What can a small protein offer a surface that is greasy in its middle and charged around its rim? The site lies mostly on helices, where leucine, isoleucine, alanine and methionine side chains form a nonpolar strip. Lysine and arginine stand at one side, with acidic residues scattered close by. A binder has to cover the strip without burying unpaired polar groups, and also answer the positive charges.

The target is a DUF1018 domain-containing protein from Eubacteriales, and the sequence shown may be one domain of it. The binder is a nanobody, a single antibody domain that makes contact mainly through three loops, CDR1, CDR2 and CDR3. Everything here, structures and outcomes alike, is computed by a prediction model; nobody has measured binding.

Target sequence: MMITNGQISKIYILVKETGLNNDILHDLIKAMFNKTSLKKLSFIEAGKLIERLGGKNSQENYIKNLEKQLGWVENPERLKGFIKSMFKKDSLKKLTKKEKSKLIEALKNMKGRKQDV

Starting nanobody: QVKLEESGGGLVQAGGSLRLSCAASERIKNIGFMAWFRQAPGAEREFVAVIYVSDGETYYADSVKGRFTISRDNAKVTVYLQMNNLKREDTAVYFCAVLGKDPNDPGGGLRLYWGQGTQVTVSS

Structure prediction before any mutation:
């Protein structure tokens, strides 16, 4: 699952708005992901980059994407139960930024156990 | 308006250490990241290190991993670069950069601020 045209457009808008240039953008991509071009990023990697450049809603979209990869879309109670177990809260929207980061790492670890070599 | 000022540069022998500091003249809000870049004579500017404020994650250029450490002061807009085991190839002007919100533009997004640079020279 690769970077989308929408994500590419958003990243270039953020680069312009922030005053970064293409050289800095490529430096950050290399540092964060060990990749040489924007077009080689995954959907998840691009979402993380957008968030770190000040884009909105990247943590929640990232979590929703991880739900899809885990096969949880047809059972939304799995994510709610996981959130309540980890944080004693009843919705994704009630989580702080730090709590969403912890959730992301937990979901990534679960995905890695099922699919990574 | 907002100015970043580096300090701590100078001349040092190979194998030595320096600590760079960078401070903002005004409070930058909602900081996304703080970073160091460097530019050697006749070379392109290159990335050195970044710290992301939201989760404290750090990333380093391969050439400095294990020798340099980026850190920040939680109480003020100050970023540090501890440089150990310095080599001749570390000779460069070092620039700090901060991505954050202009306190005077409440409707704007994040902006990248740069320091003027500080010289680090490593003699053999």
């Amino acid at each position: 699952m690769m970077i989308t045209n929408g994500q590419i457009s958003k990243i270039y808008i953020l680069v312009k708005e922030t005053g970064l240039n293409n050289d800095i953008l490529h430096d950050l991509i290399k540092a964060m992901f060990n990749k040489t071009s924007l077009k080689k990023l995954s959907f998840i990697e691009a979402g993380k980059l957008i968030e770190r450049l000040g884009g909105k809603n990247s943590q929640e979209n990232y979590i929703k994407n991880l739900e899809k990869q885990l096969g949880w879309v047809e059972n939304p109670e799995r994510l709610k139960g996981f959130i309540k177990s980890m944080f004693k809260k009843d919705s994704l929207k009630k989580l702080t930024k730090k709590e969403k980061s912890k959730l992301i790492e937990a979901l990534k670890n679960m995905k890695g156990r099922k699919q990574d070599v | 308006q907002v100015k970043l000022e580096e300090s701590g540069g100078g001349l040092v022998q190979a194998g030595g250490s320096l600590r760079l500091s960078c401070a903002a003249s005004e409070r930058i809000k909602n900081i996304g990241f703080m970073a160091w870049f460097r530019q050697a004579p006749g070379a392109e500017r290159e990335f050195v290190a970044v710290i992301y404020v939201s989760d404290g994650e750090t990333y380093y250029a391969d050439s400095v991993k294990g020798r340099f450490t980026i850190s920040r002061d939680n109480a003020k807009v100050t970023v540090y670069l501890q440089m150990n085991n310095l080599k001749r190839e570390d000779t460069a002007v070092y620039f700090c950069a901060v991505l954050g919100k202009d306190p005077n533009d409440p409707g704007g997004g994040l902006r990248l601020y740069w320091g003027q640079g500080t010289q680090v020279t490593v003699s053999s």

How does the starting design meet this surface? Residues are numbered sequentially along each chain. The binder's Phe33 (CDR1) lies against the target's Leu28, while its framework residues Phe37, Phe47 and Trp114 cover Ile24, Asp27 and Ala31. In CDR2, Asp55 and Glu57 form salt bridges with Arg52, Glu57 also pairs with Lys48, and Tyr52 and Tyr59 reach Met32. In CDR3, Leu99, Leu110 and Leu112 cover Thr18, Leu20, Leu53 and Gly54.

## Trial 1: F33N

Can a small polar side chain replace the CDR1 phenylalanine? In the starting design, Phe33 rests its ring on the target's Leu28. The mutation puts an amide there instead.

The variant is predicted to bind much more weakly, so the starting design remains the best design so far. The model finds no pose it trusts, which leaves no new contacts to read. A likely reason is that asparagine is too polar to replace a ring beside a leucine.

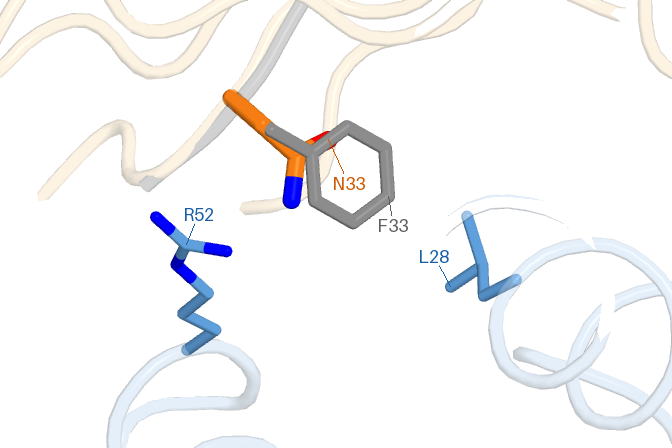
F33N laid onto the earlier design's pose, near the target's Leu28 and Arg52, with the old side chain gray, the new one orange and the target blue. These views use one predicted model apiece and draw its polar contacts as dashes; the discussion ignores those that don't recur across predictions.

## Trial 2: F33L

What if the replacement stays greasy but gives up the ring? Phe33 again starts out against Leu28, and leucine is nonpolar and fairly large, though not aromatic.

Predicted binding is about the same, and the starting design is kept. Leu33 only grazes Leu28 and Arg52, so the contact looks thinner. The close approach of two negative charges, the binder's Glu44 and the target's Asp23, also disappears, which may offset some of the loss.

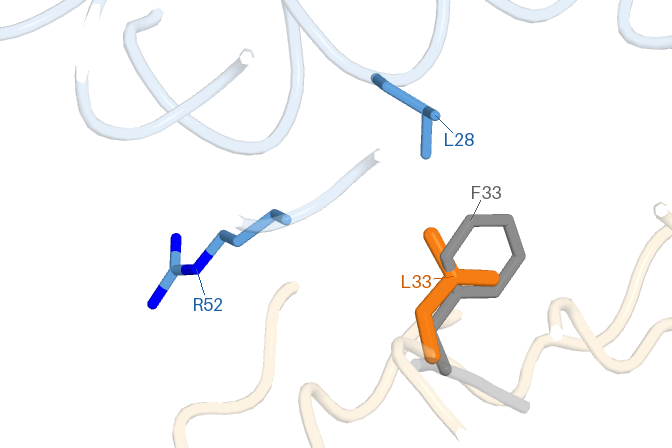
F33L beside the target's Leu28 and Arg52.

## Trial 3: R111P

Does a CDR3 arginine matter if it makes only light contact? Arg111 brushes the target's Glu17 and Thr18. Proline would remove its positive charge and stiffen the loop.

This mutation is predicted to weaken binding greatly, and the starting design stays in place. No reliable pose emerges, so the cause can't be read from contacts. Losing a positive charge near Glu17 is one plausible part of it, and proline's rigidity is another.

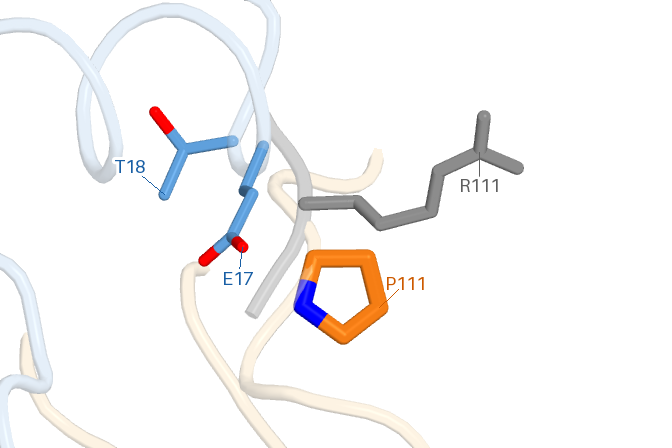
R111P beside the target's Glu17 and Thr18.

## Trial 4: F33Y

Can the CDR1 ring stay if it gains a hydroxyl? Tyrosine keeps the aromatic character of Phe33, which lies on Leu28, but adds a polar group at its tip.

The variant is predicted to bind worse, and the starting design is still the best. Tyr33 merely skims Leu20 and Arg52. Around it, Phe47 picks up Leu28, Leu112 picks up Thr18, and Tyr59 trades its hydrogen bond to Arg52 for one to Lys48, while Tyr52 loses Met32 and Leu99 loses Thr18. The added hydroxyl probably fits poorly in a nonpolar spot.

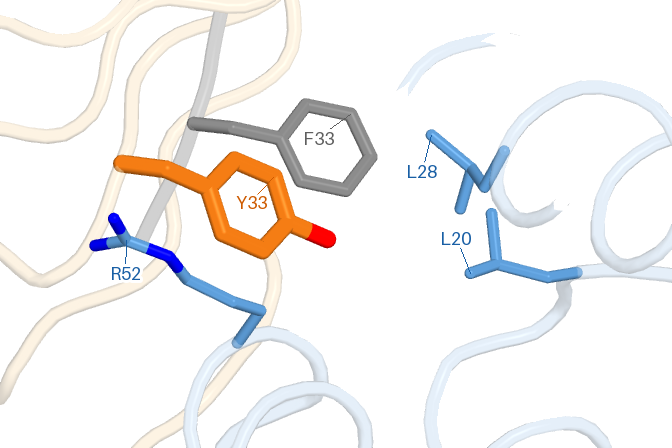
F33Y beside the target's Leu20, Leu28 and Arg52.

## Trial 5: L112V

Would a shorter, branched side chain suit CDR3 at position 112? Leu112 lies on the target's Leu20, and its backbone hydrogen-bonds with the backbone of Thr18. Valine is just as nonpolar but more compact.

The change is predicted to strengthen binding, and L112V is carried forward as the best design so far. Val112 keeps the backbone hydrogen bond and the contact with Leu20, and adds one with Gly19. The smaller side chain may simply fit more closely here.

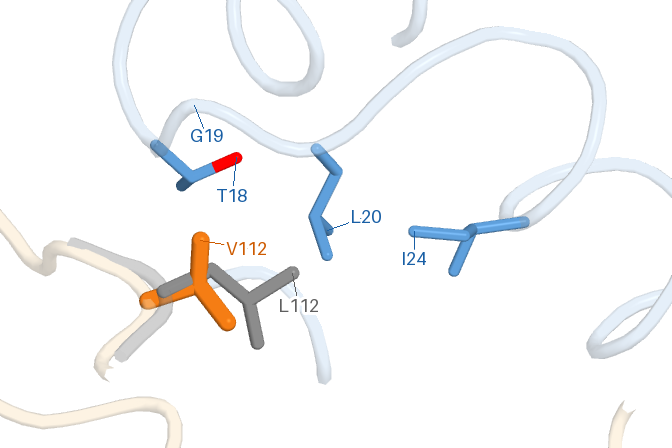
L112V beside the target's Thr18, Gly19, Leu20 and Ile24.

## Trial 6: D55G

How much rests on one CDR2 aspartate? Asp55 forms a salt bridge with the target's Arg52, a residue that Glu57 also engages. Glycine removes the side chain altogether.

Predicted binding becomes much weaker, so the L112V design is retained. The model has no confidence in any pose for this variant. The likeliest reason is the lost negative charge opposite Arg52, which Glu57 apparently can't make up for alone. Glycine's added flexibility could also contribute.

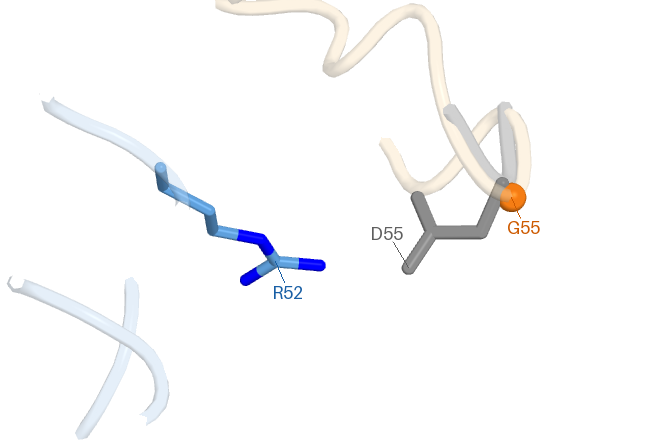
D55G laid onto the earlier design's pose, beside the target's Arg52.

## Trial 7: F33V

Leucine can stand in for Phe33, so can valine? It is nonpolar too, but shorter, and the ring it replaces sits against Leu28.

No: the variant is predicted to bind far worse, and the L112V design stays. There is again no dependable pose. Since valine and leucine are both greasy, size is the likely difference, with valine too small to fill the space between the surfaces.

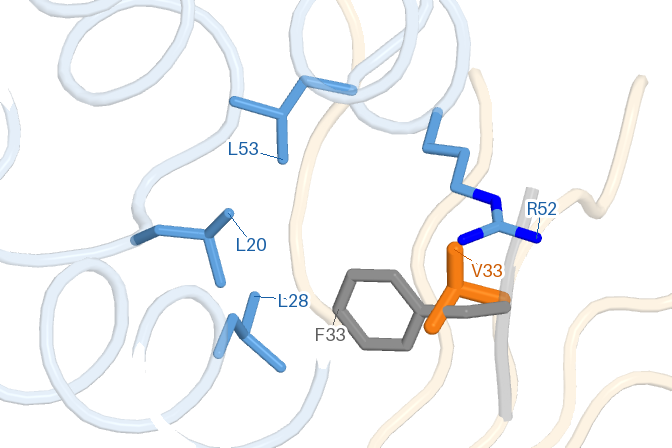
F33V laid onto the earlier design's pose, near the target's Leu20, Leu28, Arg52 and Leu53.

## Trial 8: Y52H

Can a smaller, more polar ring do the work of a CDR2 tyrosine? Tyr52 covers both Met32 and Arg52 of the target. Histidine is still aromatic, but it has less nonpolar surface.

It is predicted to bind more weakly, and the best design so far is unchanged. His52 holds on to Arg52 but loses Met32, and Phe33 loses Leu28. Ser54 gains a hydrogen bond to Arg52, while the bond from Tyr59 moves from Arg52 to Lys48. The new polar contacts seem not to repay the lost nonpolar cover.

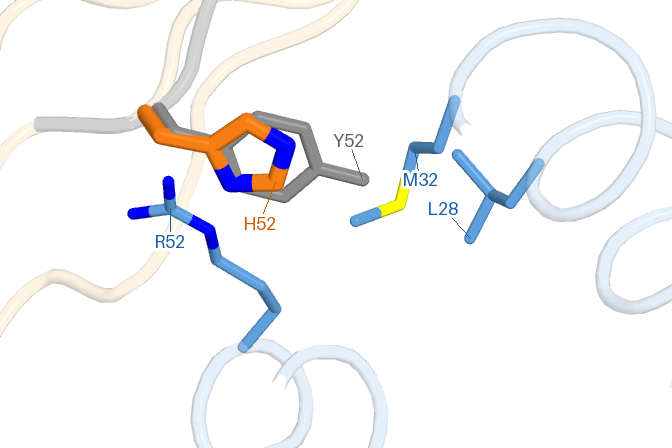
Y52H beside the target's Leu28, Met32 and Arg52.

## Trial 9: R111N

If proline is a harsh replacement for Arg111, is asparagine a gentler one? The arginine lightly touches Thr18 in the current best design. Asparagine stays polar but carries no charge.

The mutation is predicted to weaken binding, though less drastically than R111P, and the L112V design holds. Asn111 lightly touches both Glu17 and Thr18, and Val112 exchanges Gly19 for Thr18. With the contacts so similar, they explain little. The missing positive charge near Glu17 is a reasonable suspect.

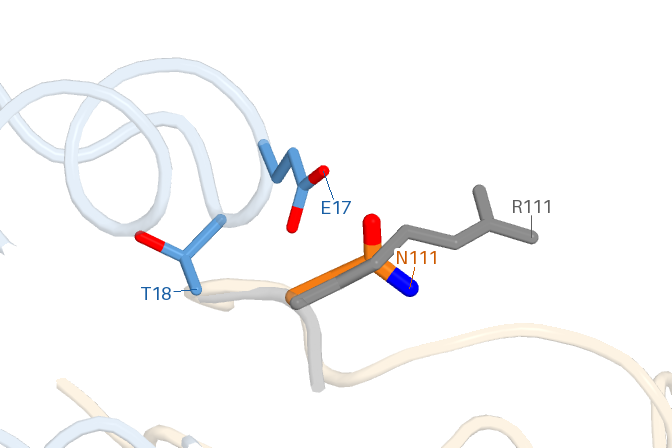
R111N beside the target's Glu17 and Thr18.

## Trial 10: Y52F

What does the hydroxyl of Tyr52 contribute? The ring lies on Met32 and Arg52, with no hydrogen bond seen from the side chain. Phenylalanine keeps the ring and drops the polar group.

This variant is predicted to bind more tightly, and it becomes the best design so far, now carrying L112V/Y52F. Phe52 keeps both contacts, and nearby Val50 now reaches Leu28. The hydroxyl was probably a cost next to Met32, with no partner to pay for it.

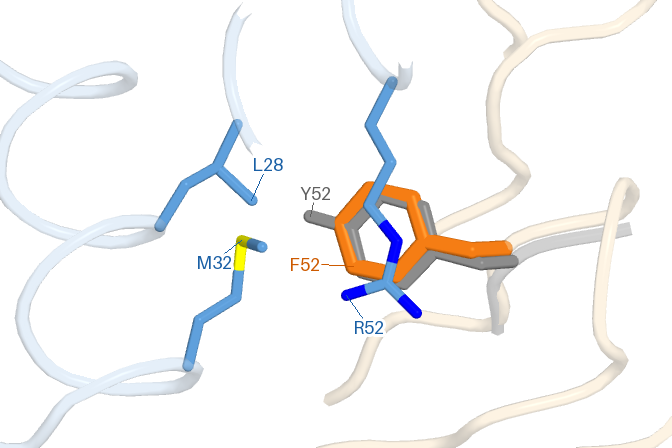
Y52F beside the target's Leu28, Met32 and Arg52.

## Trial 11: G32E

Could CDR1 do more with a side chain at position 32? Gly32 has none and only grazes Arg52. Glutamate brings both length and a negative charge.

It is predicted to bind better, and G32E joins the other two mutations in the best design so far. Glu32 settles against Gly54. Ser54 gains a hydrogen bond to Arg52, and Tyr59 switches its own from Arg52 to Lys48. A negative charge near Arg52 may help, but no salt bridge from Glu32 appears, so that remains a guess.

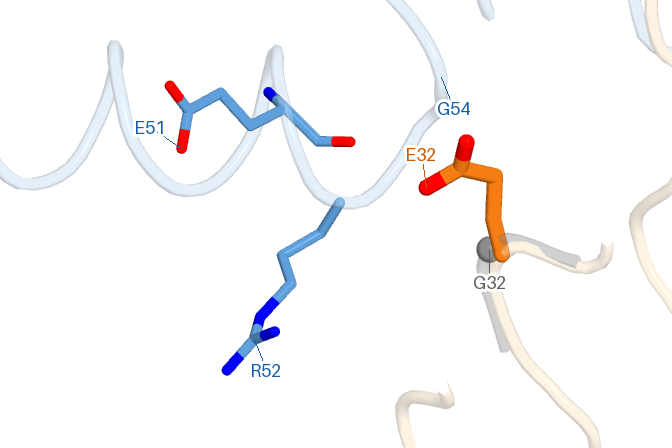
G32E beside the target's Glu51, Arg52 and Gly54.

## Trial 12: Y59M

Is Tyr59 in CDR2 there for its greasy face or its polar tip? It lies on Ala31 and Met32 and hydrogen-bonds to Lys48. Methionine can offer only the first.

The variant is predicted to bind worse, so the best design so far stands. Met59 still covers Ala31 and Met32, but the hydrogen bond to Lys48 is gone. That loss is the simplest explanation, although the ring has gone as well.

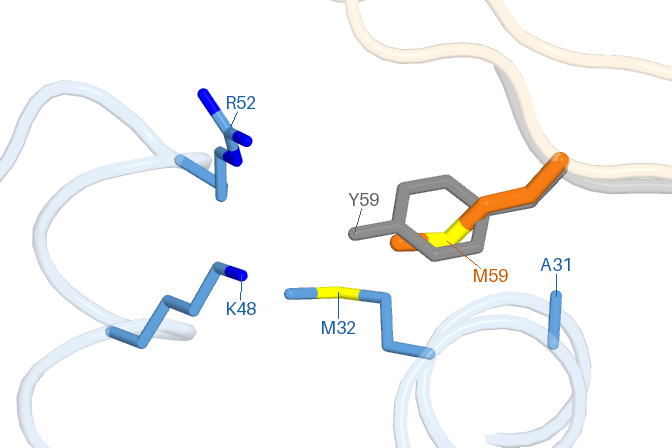
Y59M beside the target's Ala31, Met32, Lys48 and Arg52.

## Trial 13: F33Y

Does tyrosine at position 33 fare differently now that its surroundings have changed? In the current best design, Phe33 lies on Leu20 rather than Leu28, and Glu32 is its new neighbor.

It is predicted to bind much more weakly, and the best design so far is kept. Tyr33 only brushes Leu20 and Arg52. Phe47 gains Leu28 and a hydrogen bond from its backbone to Asp27, and Val112 gains Thr18 but gives up Gly19, while Val50 loses Leu28. As before, the extra hydroxyl seems unwelcome at this nonpolar position.

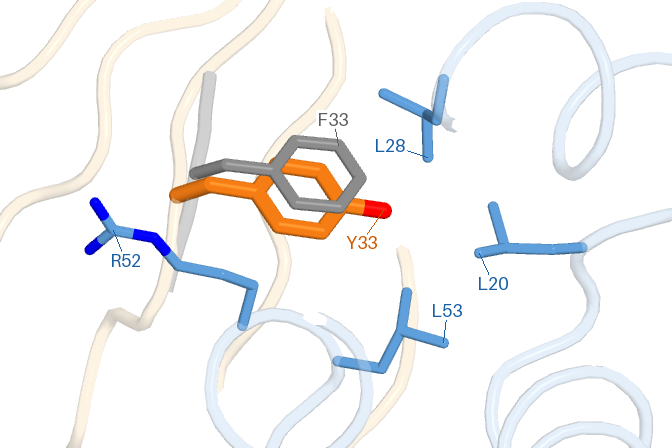
F33Y, in the later design, beside the target's Leu20, Leu28, Arg52 and Leu53.

## Trial 14: F52M

Does position 52 need a ring, or just a nonpolar side chain? Phe52 covers Met32 and Arg52. Methionine is similarly greasy, but flexible and not aromatic.

Methionine is predicted to weaken binding, and Phe52 is retained. Met52 touches the same two residues, and Phe33 even regains Leu28, but Tyr59 loses its hydrogen bond to Lys48. A flat, rigid ring may cover Met32 and Arg52 better than a flexible chain does.

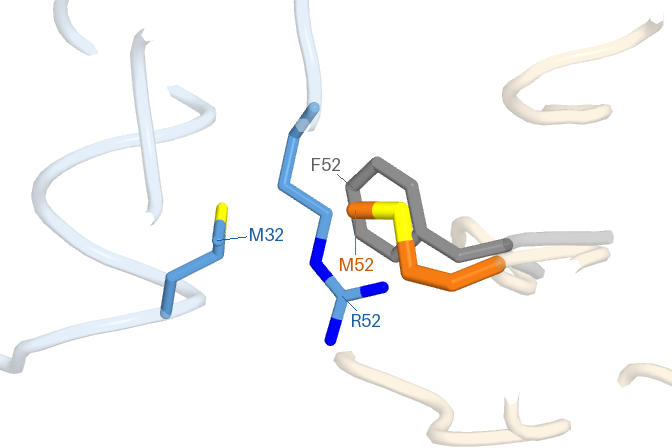
F52M beside the target's Met32 and Arg52.

## Trial 15: Y59G

What happens if the side chain at position 59 is removed entirely? Tyr59 supplies contact with Ala31 and Met32 and a hydrogen bond to Lys48, and glycine can supply neither.

The variant is predicted to bind more weakly, leaving the best design so far as it was. Gly59 barely meets Ala31. Phe33 gains Leu28, but Ser54 loses its hydrogen bond to Arg52. Losing both the nonpolar cover and the polar link is the probable cause.

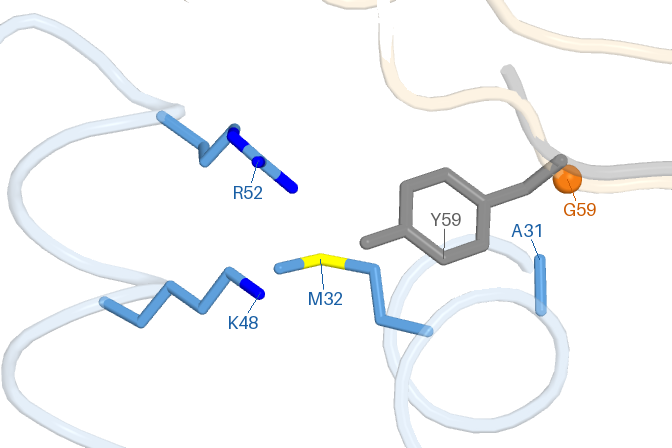
Y59G beside the target's Ala31, Met32, Lys48 and Arg52.

## Trial 16: L110T

Does CDR3 need a leucine against a glycine? Leu110 rests on Gly54, a residue with no side chain to grip. Threonine is smaller and partly polar.

Little changes: predicted binding is about equal, and Leu110 is kept. Thr110 leaves Gly54 and lies on Thr18 instead, while Tyr59 loses its hydrogen bond to Lys48. One contact replacing another may explain the near balance.

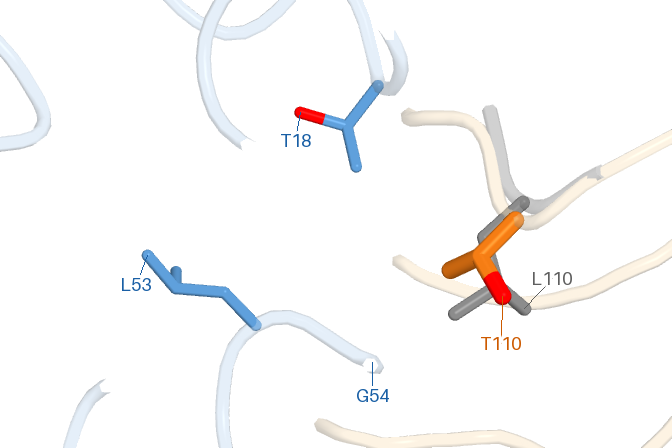
L110T beside the target's Thr18, Leu53 and Gly54.

## Trial 17: F52E

With Arg52 so close, could position 52 take a negative charge? Phe52 lies on both Arg52 and Met32. Glutamate might pair with the first but offers little to the second.

Binding is predicted to be far weaker, and Phe52 stays. The model gives no trustworthy pose, so no salt bridge can be claimed. A charge placed against Met32 is probably costly, and Asp55 and Glu57 already serve Arg52.

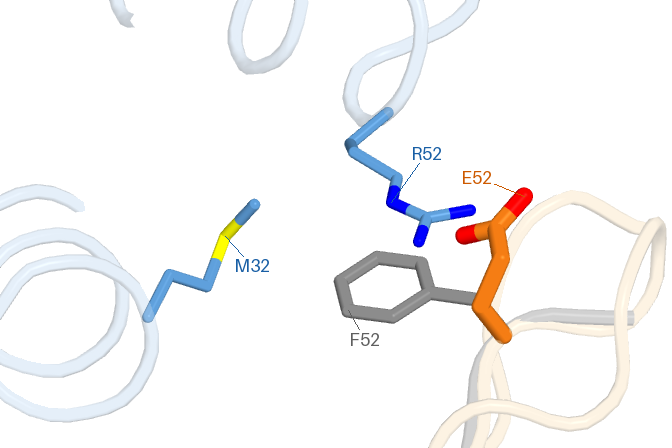
F52E laid onto the earlier design's pose, beside the target's Met32 and Arg52.

## Trial 18: E57Y

Can an aromatic ring replace a CDR2 glutamate that holds two positive charges? Glu57 forms salt bridges with both Lys48 and Arg52. Tyrosine is larger but neutral.

The mutation is predicted to make binding worse, and Glu57 is retained. Tyr57 only grazes Arg52, and the hydrogen bonds from Ser54 to Arg52 and from Tyr59 to Lys48 vanish too. Losing the negative charge between two basic residues is the likely reason.

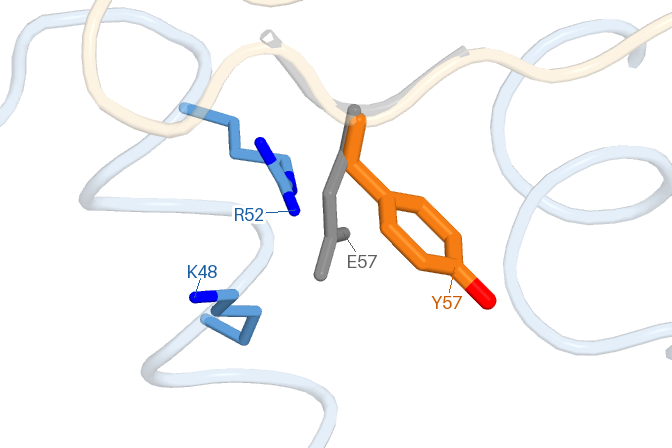
E57Y beside the target's Lys48 and Arg52.

## The overall best

Which design comes out ahead? It is the one carrying L112V/Y52F/G32E, predicted to bind far better than the starting nanobody, with a confidently modelled interface.

Final nanobody: QVKLEESGGGLVQAGGSLRLSCAASERIKNIEFMAWFRQAPGAEREFVAVIFVSDGETYYADSVKGRFTISRDNAKVTVYLQMNNLKREDTAVYFCAVLGKDPNDPGGGLRVYWGQGTQVTVSS

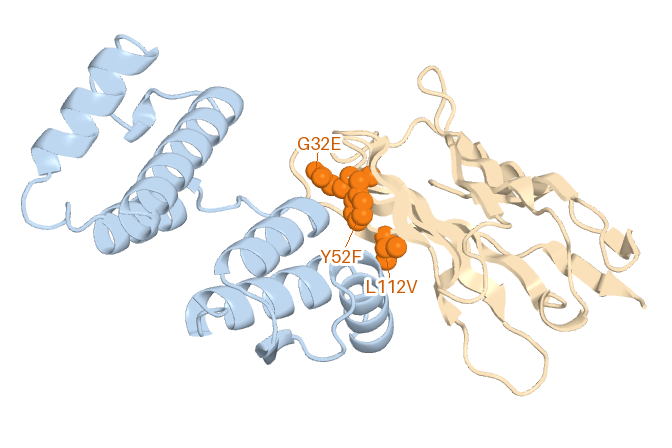
The whole final complex, with the target pale blue, the binder pale orange and the side chains that differ from the start shown as orange spheres.

## What this target wants from a binder

Which positions carry the interface? The predictions favor a nonpolar core flanked by negative charge. At position 33, they favor a large, purely nonpolar side chain: phenylalanine and leucine do about equally well, valine seems too small, and asparagine and tyrosine too polar. At 52, phenylalanine does best over Met32 and Arg52, ahead of tyrosine, while histidine, methionine and glutamate all fall short.

What answers the basic residues? Asp55 and Glu57 are best kept as acids facing Arg52 and Lys48. Tyr59 is worth keeping for its nonpolar cover and its polar link to Lys48, though no trial separates the ring from the hydroxyl. Glutamate at 32 helps in the predictions, for reasons the contacts only partly show.

And CDR3? Valine suits position 112, beside Gly19 and Leu20. Arg111 is better left alone despite its light contacts, perhaps because of nearby Glu17. Position 110 tolerates both leucine and threonine.

What should be avoided? The predictions speak against polar groups in the greasy center, against neutral replacements for the acids that face Arg52 and Lys48, and against proline at 111. The framework residues Phe37, Phe47 and Trp114 also cover the nonpolar strip, but they were never varied, so their importance is inferred from contacts alone.